Engineer: The target is a bacterial PTS EIIA type-2 domain-containing protein: MHLSSLIKKELVLLELKAQNKEEVIREMAELISKDKRIKDKDRLIQAMFEREELGTTGIGNGLAIPHARTDAVKDIVIAFAKSKEGADFESMDKKPANLFFMVVGPQEKNKEYLRVMSILARLFSKEENRQTLMRATTPKEIIKSVAKMEEEENLG

The starting design is a 65-residue minibinder: SYLEEYRTLKAKIPGFAYVEDVYDNFVEAVGGDEEKVNAFTDFAEKFIVLVLGRFLEVDEILRNQ

Modelled complex:
Amino acid sequence: MHLSSLIKKELVLLELKAQNKEEVIREMAELISKDKRIKDKDRLIQAMFEREELGTTGIGNGLAIPHARTDAVKDIVIAFAKSKEGADFESMDKKPANLFFMVVGPQEKNKEYLRVMSILARLFSKEENRQTLMRATTPKEIIKSVAKMEEEENLG
Amino acid sequence: SYLEEYRTLKAKIPGFAYVEDVYDNFVEAVGGDEEKVNAFTDFAEKFIVLVLGRFLEVDEILRNQ
Repeated sequence: MHLSSLIKKELVLLELKAQNKEEVIREMAELISKDKRIKDKDRLIQAMFEREELGTTGIGNGLAIPHARTDAVKDIVIAFAKSKEGADFESMDKKPANLFFMVVGPQEKNKEYLRVMSILARLFSKEENRQTLMRATTPKEIIKSVAKMEEEENLG
Repeated sequence: SYLEEYRTLKAKIPGFAYVEDVYDNFVEAVGGDEEKVNAFTDFAEKFIVLVLGRFLEVDEILRNQ
């Protein structure tokens, strides 16, 4: 499975406007709902907030990976967003978040969902990879960079 | 070097490297019980996030050296 093949260019937002956790989740839910595999945007938003209540998905060092498993989606879908200014995502290090991966999937795809989460963690634990995405200026460049990162990690 | 060893460890900690094998073994152990598999998945996804946060915290400490 290739993470880069799961990221569709129409689900890449280079200028997230949100300034806080609620706004990030809502703006990214609008983005990811462009994909027809999202069956119910409002239920997706509810699932995202329910997950955040269990503990922030703002990792730190500018990274956040908001995620949820819900029957409001039919398949694993990923949206990517970037914020130059950063948003207060209530991150573990109490600093703004700039890179956001929203990961959603149905409960019958638990293994694939966990694989996506683990790949994101491995790739973006590296500062170099986070900075590469911060510099990217097109959706195509985002996807190409992720593909290269996966190849370098022998994930592809 | 110490930094190379740290980076190797970070890449191989079970939350990042072995989640699929752990998942398959758990599913077999519980006979495919959906409620238990979902509970494990809930735990695993939170574990991945928490471990990543700790590695980034250590990275920040090391960057300030």

How does it sit?

Analyst: Every structure and binding outcome here is computed, not measured. Two binder helices cover the target's Leu114, Met117, Ala121 and Ile59 with hydrophobic side chains. Around them, binder acids pair with the target's Arg51, Arg69, Lys111 and Arg115.

Engineer: Does V19I+D59E make a better binder than the starting design?

Analyst: Yes, it's predicted to be better, so both swaps stay. Ile19 only grazes target Leu114 and Ser118, whereas valine rested against Leu114, and position 59 remains peripheral. Elsewhere, binder Arg7 pairs with target Glu127 and binder Phe16 reaches target Ser118. Neither swap can be credited alone.

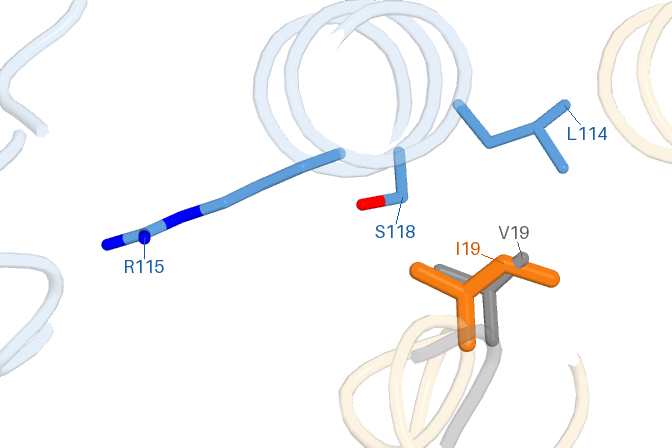
V19I beside target Leu114, Arg115 and Ser118, with the old side chain gray, the new one orange and target residues blue. The close-ups each come from a single predicted structure, whose polar contacts are dashed; the text counts only contacts that most of the models share.

Engineer: Is binding impaired by T41V+K46M?

Analyst: No, it's predicted to be preserved. Val41 keeps threonine's packing against target Arg69, Asn110 and Leu114 without the hydrogen bond to Asn110, suggesting that bond is dispensable. Met46 only brushes target Arg51, which lysine lay against. Ties aren't carried forward.

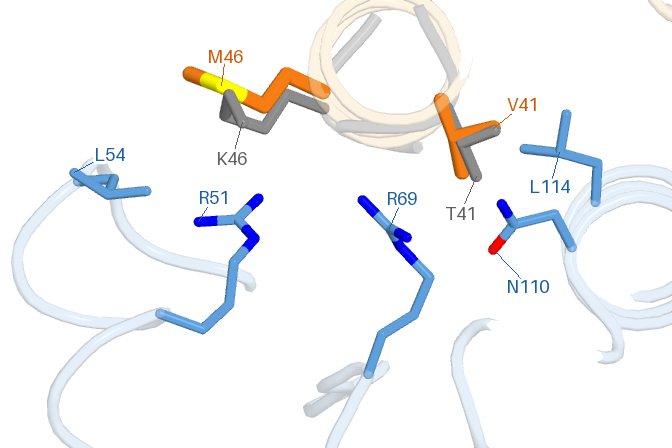
T41V+K46M with target Arg51, Leu54, Arg69, Asn110 and Leu114.

Engineer: Is L50M+L56Y a poorer binder than the best design so far?

Analyst: Yes, poorer in the predictions, so it's dropped. Met50, like leucine, hardly reaches target Met92. Tyr56 covers more of the target's Ile59 loop and hydrogen-bonds to its Arg130 and Phe124 backbone. These added contacts don't explain the loss.

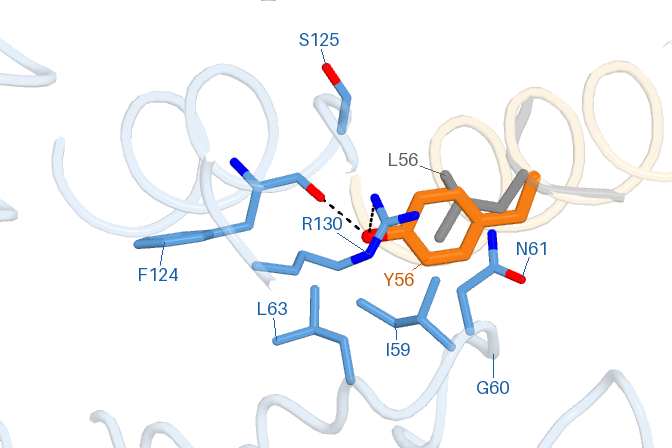
L56Y with target Ile59, Asn61, Phe124 and Arg130.

Engineer: Is E60Y better, worse or the same?

Analyst: Worse, as modelled. Binder Glu60 forms a salt bridge with target Lys95, while tyrosine merely lies against it. The charge pairing probably matters, and glutamate stays.

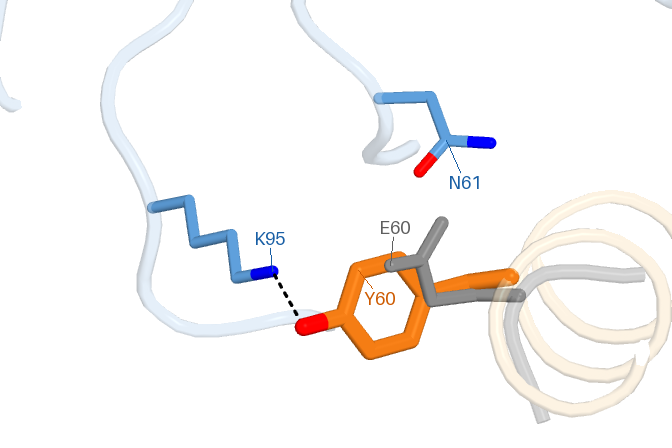
E60Y near target Asn61 and Lys95.

Engineer: Is T41R worth synthesizing for tighter binding?

Analyst: No, it's expected to bind far worse. Arg41 hydrogen-bonds to target Gln107 and Asn110, but leaves Leu114 and brings positive charge beside Arg69. Binder Asn38 also loses its bonds to target Arg69 and Asn110. Repulsion and bulk are the likely costs.

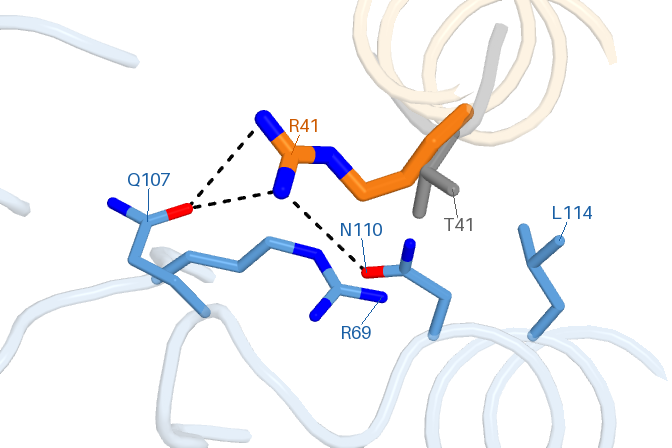
T41R with target Arg69, Gln107, Asn110 and Leu114.

Engineer: Is V22A+L56F stronger than the best design so far?

Analyst: Yes, stronger by prediction, and both are kept. Binder position 22 has no lasting target contact either way. Phe56 retains leucine's contacts with target Ile59, Asn61 and Ser125, adding Gly60, Leu63 and Arg130. The broad ring may help, though its effect isn't isolated.

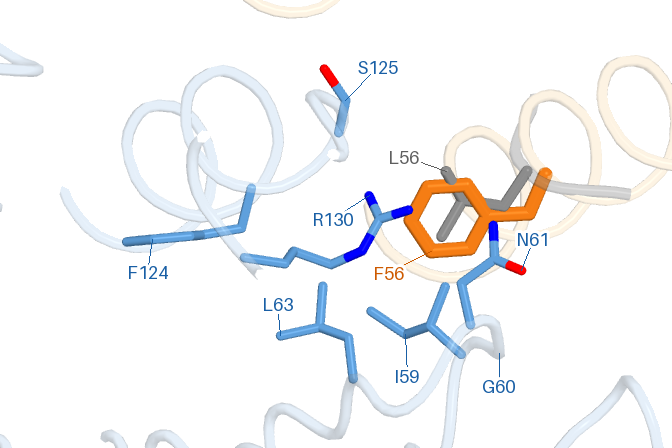
L56F with target Ile59, Gly60, Asn61, Leu63, Ser125 and Arg130.

Engineer: Does P14K give a better binder?

Analyst: Yes, a far better one in the predictions, and it's kept. Neither proline nor lysine steadily touches the target. However, binder Ile13 and Ala17 now meet target Arg122, with Ile13 also on Ser125, although binder Glu45 loses its links to target Arg69 and Tyr113. Removing proline's backbone constraint may let the first helix settle closer.

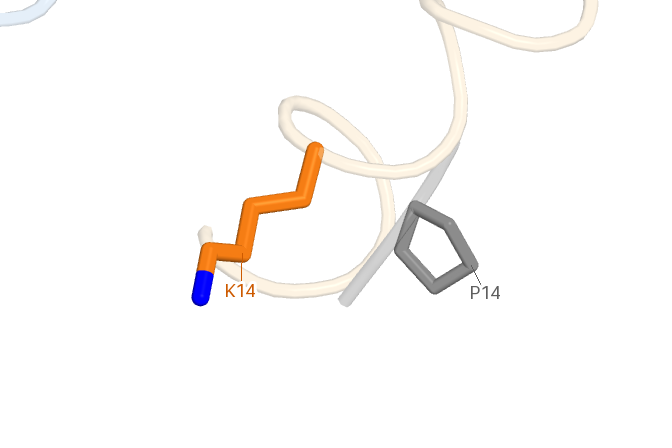
P14K, with no target residue close enough to draw.

Engineer: Does I19H impair binding?

Analyst: Yes, it's predicted to, so isoleucine stays. In the best design so far, Ile19 rests against target Leu114 and Ser118. Histidine holds neither, probably because its polar ring suits that leucine poorly.

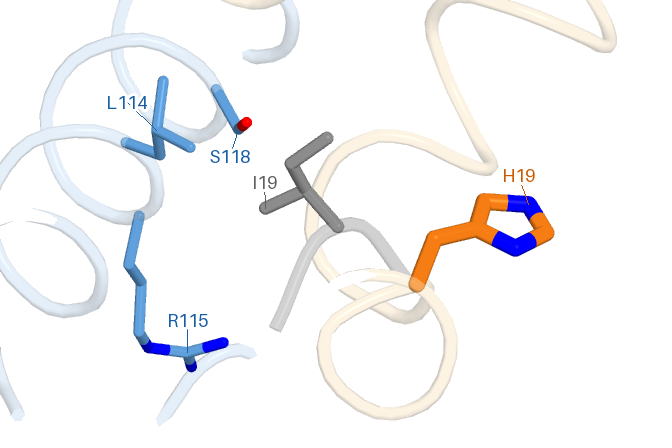
I19H near target Leu114, Arg115 and Ser118.

Engineer: Is I13V+I48R a poorer binder?

Analyst: Yes, far poorer as computed, and both are dropped. The shorter Val13 nearly loses target Arg122 and Ser125. Ile48 lay against target Met117; arginine adds hydrogen bonds to target Ser118 and the Leu114 backbone, but puts charge into a hydrophobic patch. Binder Glu45 also loses its bonds to target Arg51 and His67. Either swap could be costly.

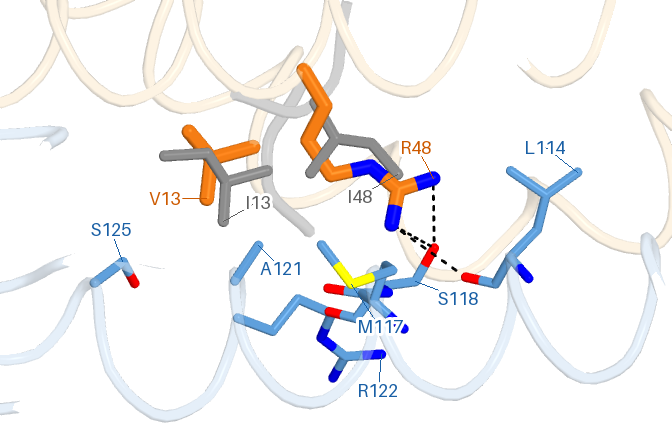
I13V+I48R with target Leu114, Met117, Ser118, Arg122 and Ser125.

Engineer: How does K46R+F56Y compare with the best design so far?

Analyst: The same, by prediction, so neither is adopted. Arg46 bonds to the target's Leu54 backbone but, like lysine, sits near its positive Arg51. Tyr56 gives up target Leu63 and bonds to Arg130 and the Phe124 backbone. The tie suggests tyrosine can be tolerated, so it may not explain the L50M+L56Y loss alone.

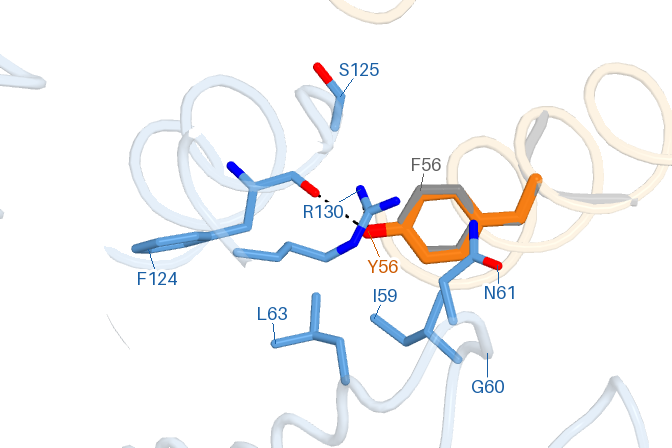
F56Y with target Ile59, Leu63, Phe124 and Arg130.

Engineer: Would T41V+G53A be worth making for tighter binding?

Analyst: Probably not; predicted binding looks unchanged. Val41 again keeps its packing without the bond to target Asn110. Ala53's methyl meets target Ile59 and Met92, which glycine scarcely reached, for no net gain.

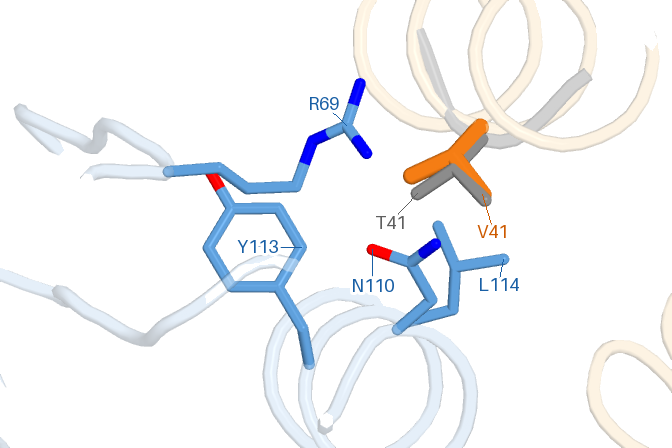
T41V with target Arg69, Asn110, Tyr113 and Leu114.

Engineer: Is D42E a stronger binder?

Analyst: No, it's modelled as equivalent, so aspartate stays. The longer glutamate loses the salt bridge to target Arg69 and only skims it and Leu54. That particular bridge seems unnecessary.

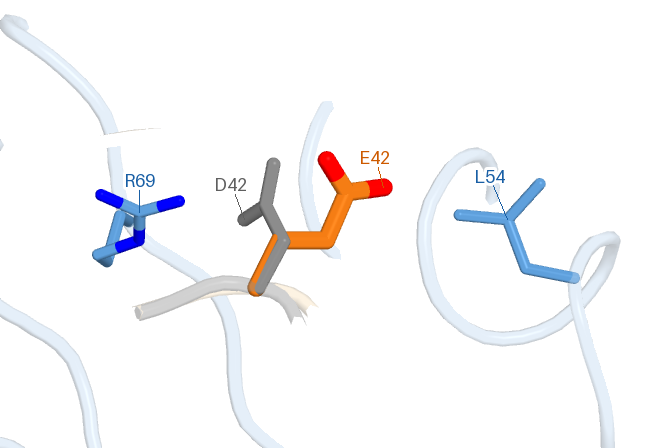
D42E near target Leu54 and Arg69.

Engineer: Is L50Y+F56M better than the best design so far?

Analyst: No, they're predicted to be on par, and nothing changes. Tyr50 loses leucine's faint touch on target Met92. Met56 holds target Ile59, Asn61 and Arg130 but releases Gly60, Leu63 and Ser125, so a ring apparently isn't essential here.

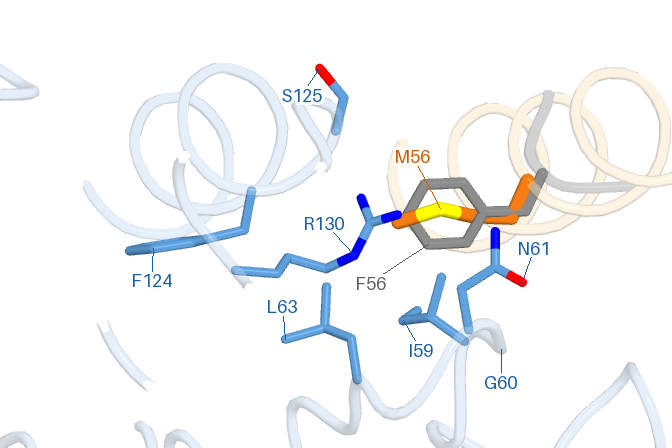
F56M with target Ile59, Gly60, Asn61, Leu63, Ser125 and Arg130.

Engineer: Does binding suffer with Y23P+E59R?

Analyst: Yes, severely in the predictions, so both are dropped. Pro23 keeps tyrosine's contacts with target Asn110 and Lys111 and adds Leu114, but proline tends to disrupt helices. Glu59 merely grazed target Asn61, whereas Arg59 brings like charge near target Arg130. Both are plausible causes.

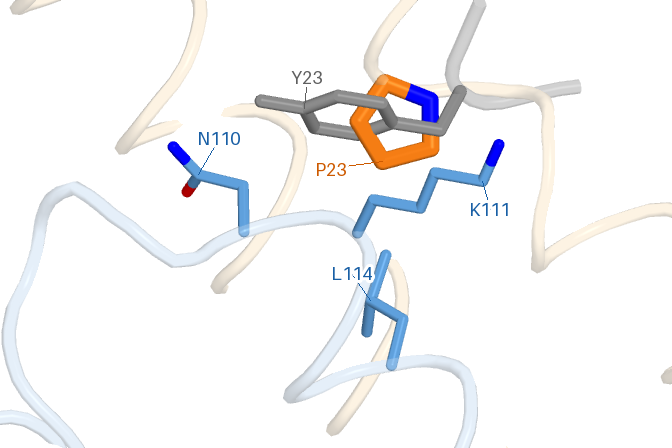
Y23P with target Asn110, Lys111 and Leu114.

Engineer: Is K46M+L52F a poorer binder?

Analyst: No, an equivalent one as computed, and it isn't kept. Met46 removes the positive charge beside target Arg51 while still touching Leu54. Phe52 retains leucine's contacts with target Ile59, Ala121 and Ser125, adding Leu63, Ile65 and Phe124. There seems to be room, but filling it brings no evident benefit.

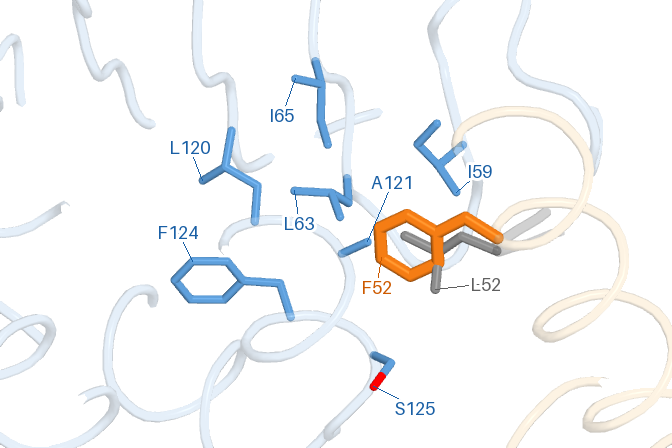
L52F with target Ile59, Leu63, Ile65, Ala121, Phe124 and Ser125.

Engineer: Is I48K+E59Y better, worse or the same?

Analyst: Far worse by prediction, and it's dropped. Its placement on the target is too uncertain to read contacts from. Lysine replaces the isoleucine on target Met117, so buried charge is again a suspect, but Tyr59 can't be excluded.

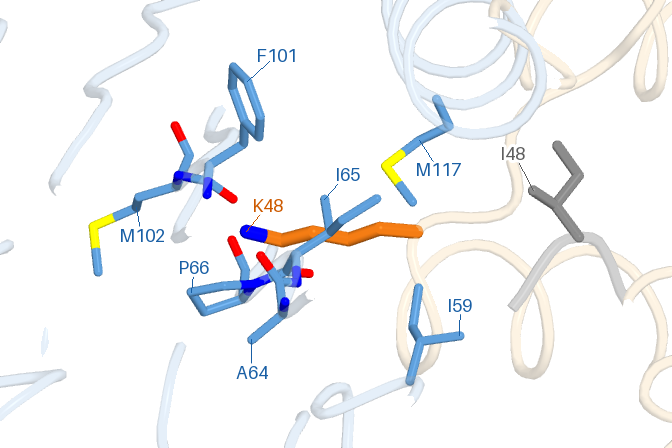
I48K laid onto the earlier design's pose, near target Ile59, Ile65, Phe101 and Met117.

Engineer: Is E20K+A44E worth synthesizing for tighter binding?

Analyst: Probably not; modelled binding is about the same. Lys20 loses the salt bridge to target Arg115 but still lies along it and Lys111. Glu44 touches target Leu114, as alanine did. The contacts don't explain why these new charges are tolerated.

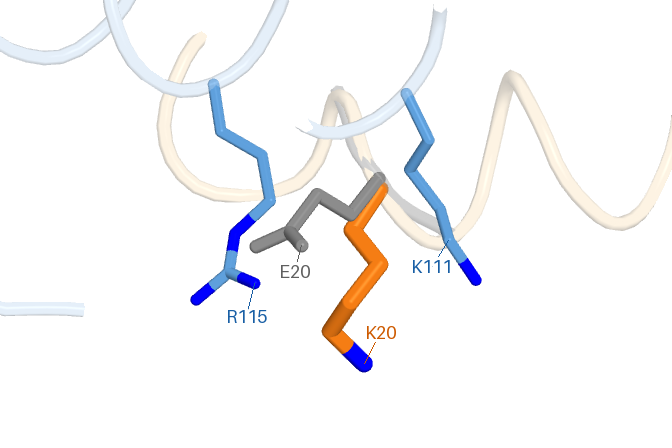
E20K with target Lys111 and Arg115.

Engineer: Which design is best overall?

Analyst: The one carrying P14K+V19I+V22A+L56F+D59E, with a confidently modelled interface and far better predicted binding than the start: SYLEEYRTLKAKIKGFAYIEDAYDNFVEAVGGDEEKVNAFTDFAEKFIVLVLGRFFEVEEILRNQ

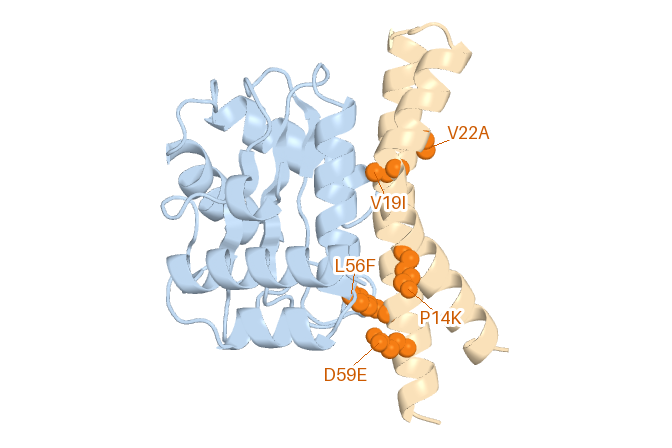
The final complex, target pale blue and binder pale orange, with side chains that differ from the start as orange spheres.

Engineer: What does this target want from a binder?

Analyst: The predictions favor a hydrophobic center: binder Ile19 on target Leu114, Ile48 on Met117, Leu52 or Phe52 on Ile59 and Ala121, and a large side chain such as Phe56 on the Ile59 loop. Binder Ile13, Phe16 and Ala17 meet target Arg122, with lysine favored over proline at neighboring position 14. Binder position 41 suits a compact threonine or valine.

At the rim, the predictions favor binder Glu60, which pairs with target Lys95. Binder Asp24 and Glu45 pair with target Lys111 and Arg51 but go untested, while the bridges from binder Glu20 and Asp42 look more expendable.

They disfavor histidine at binder position 19 and arginine at 41. Positive charge at 48 or 59 and proline at 23 also look risky, though each appears only alongside another swap. Extra contacts alone don't reliably improve predicted binding.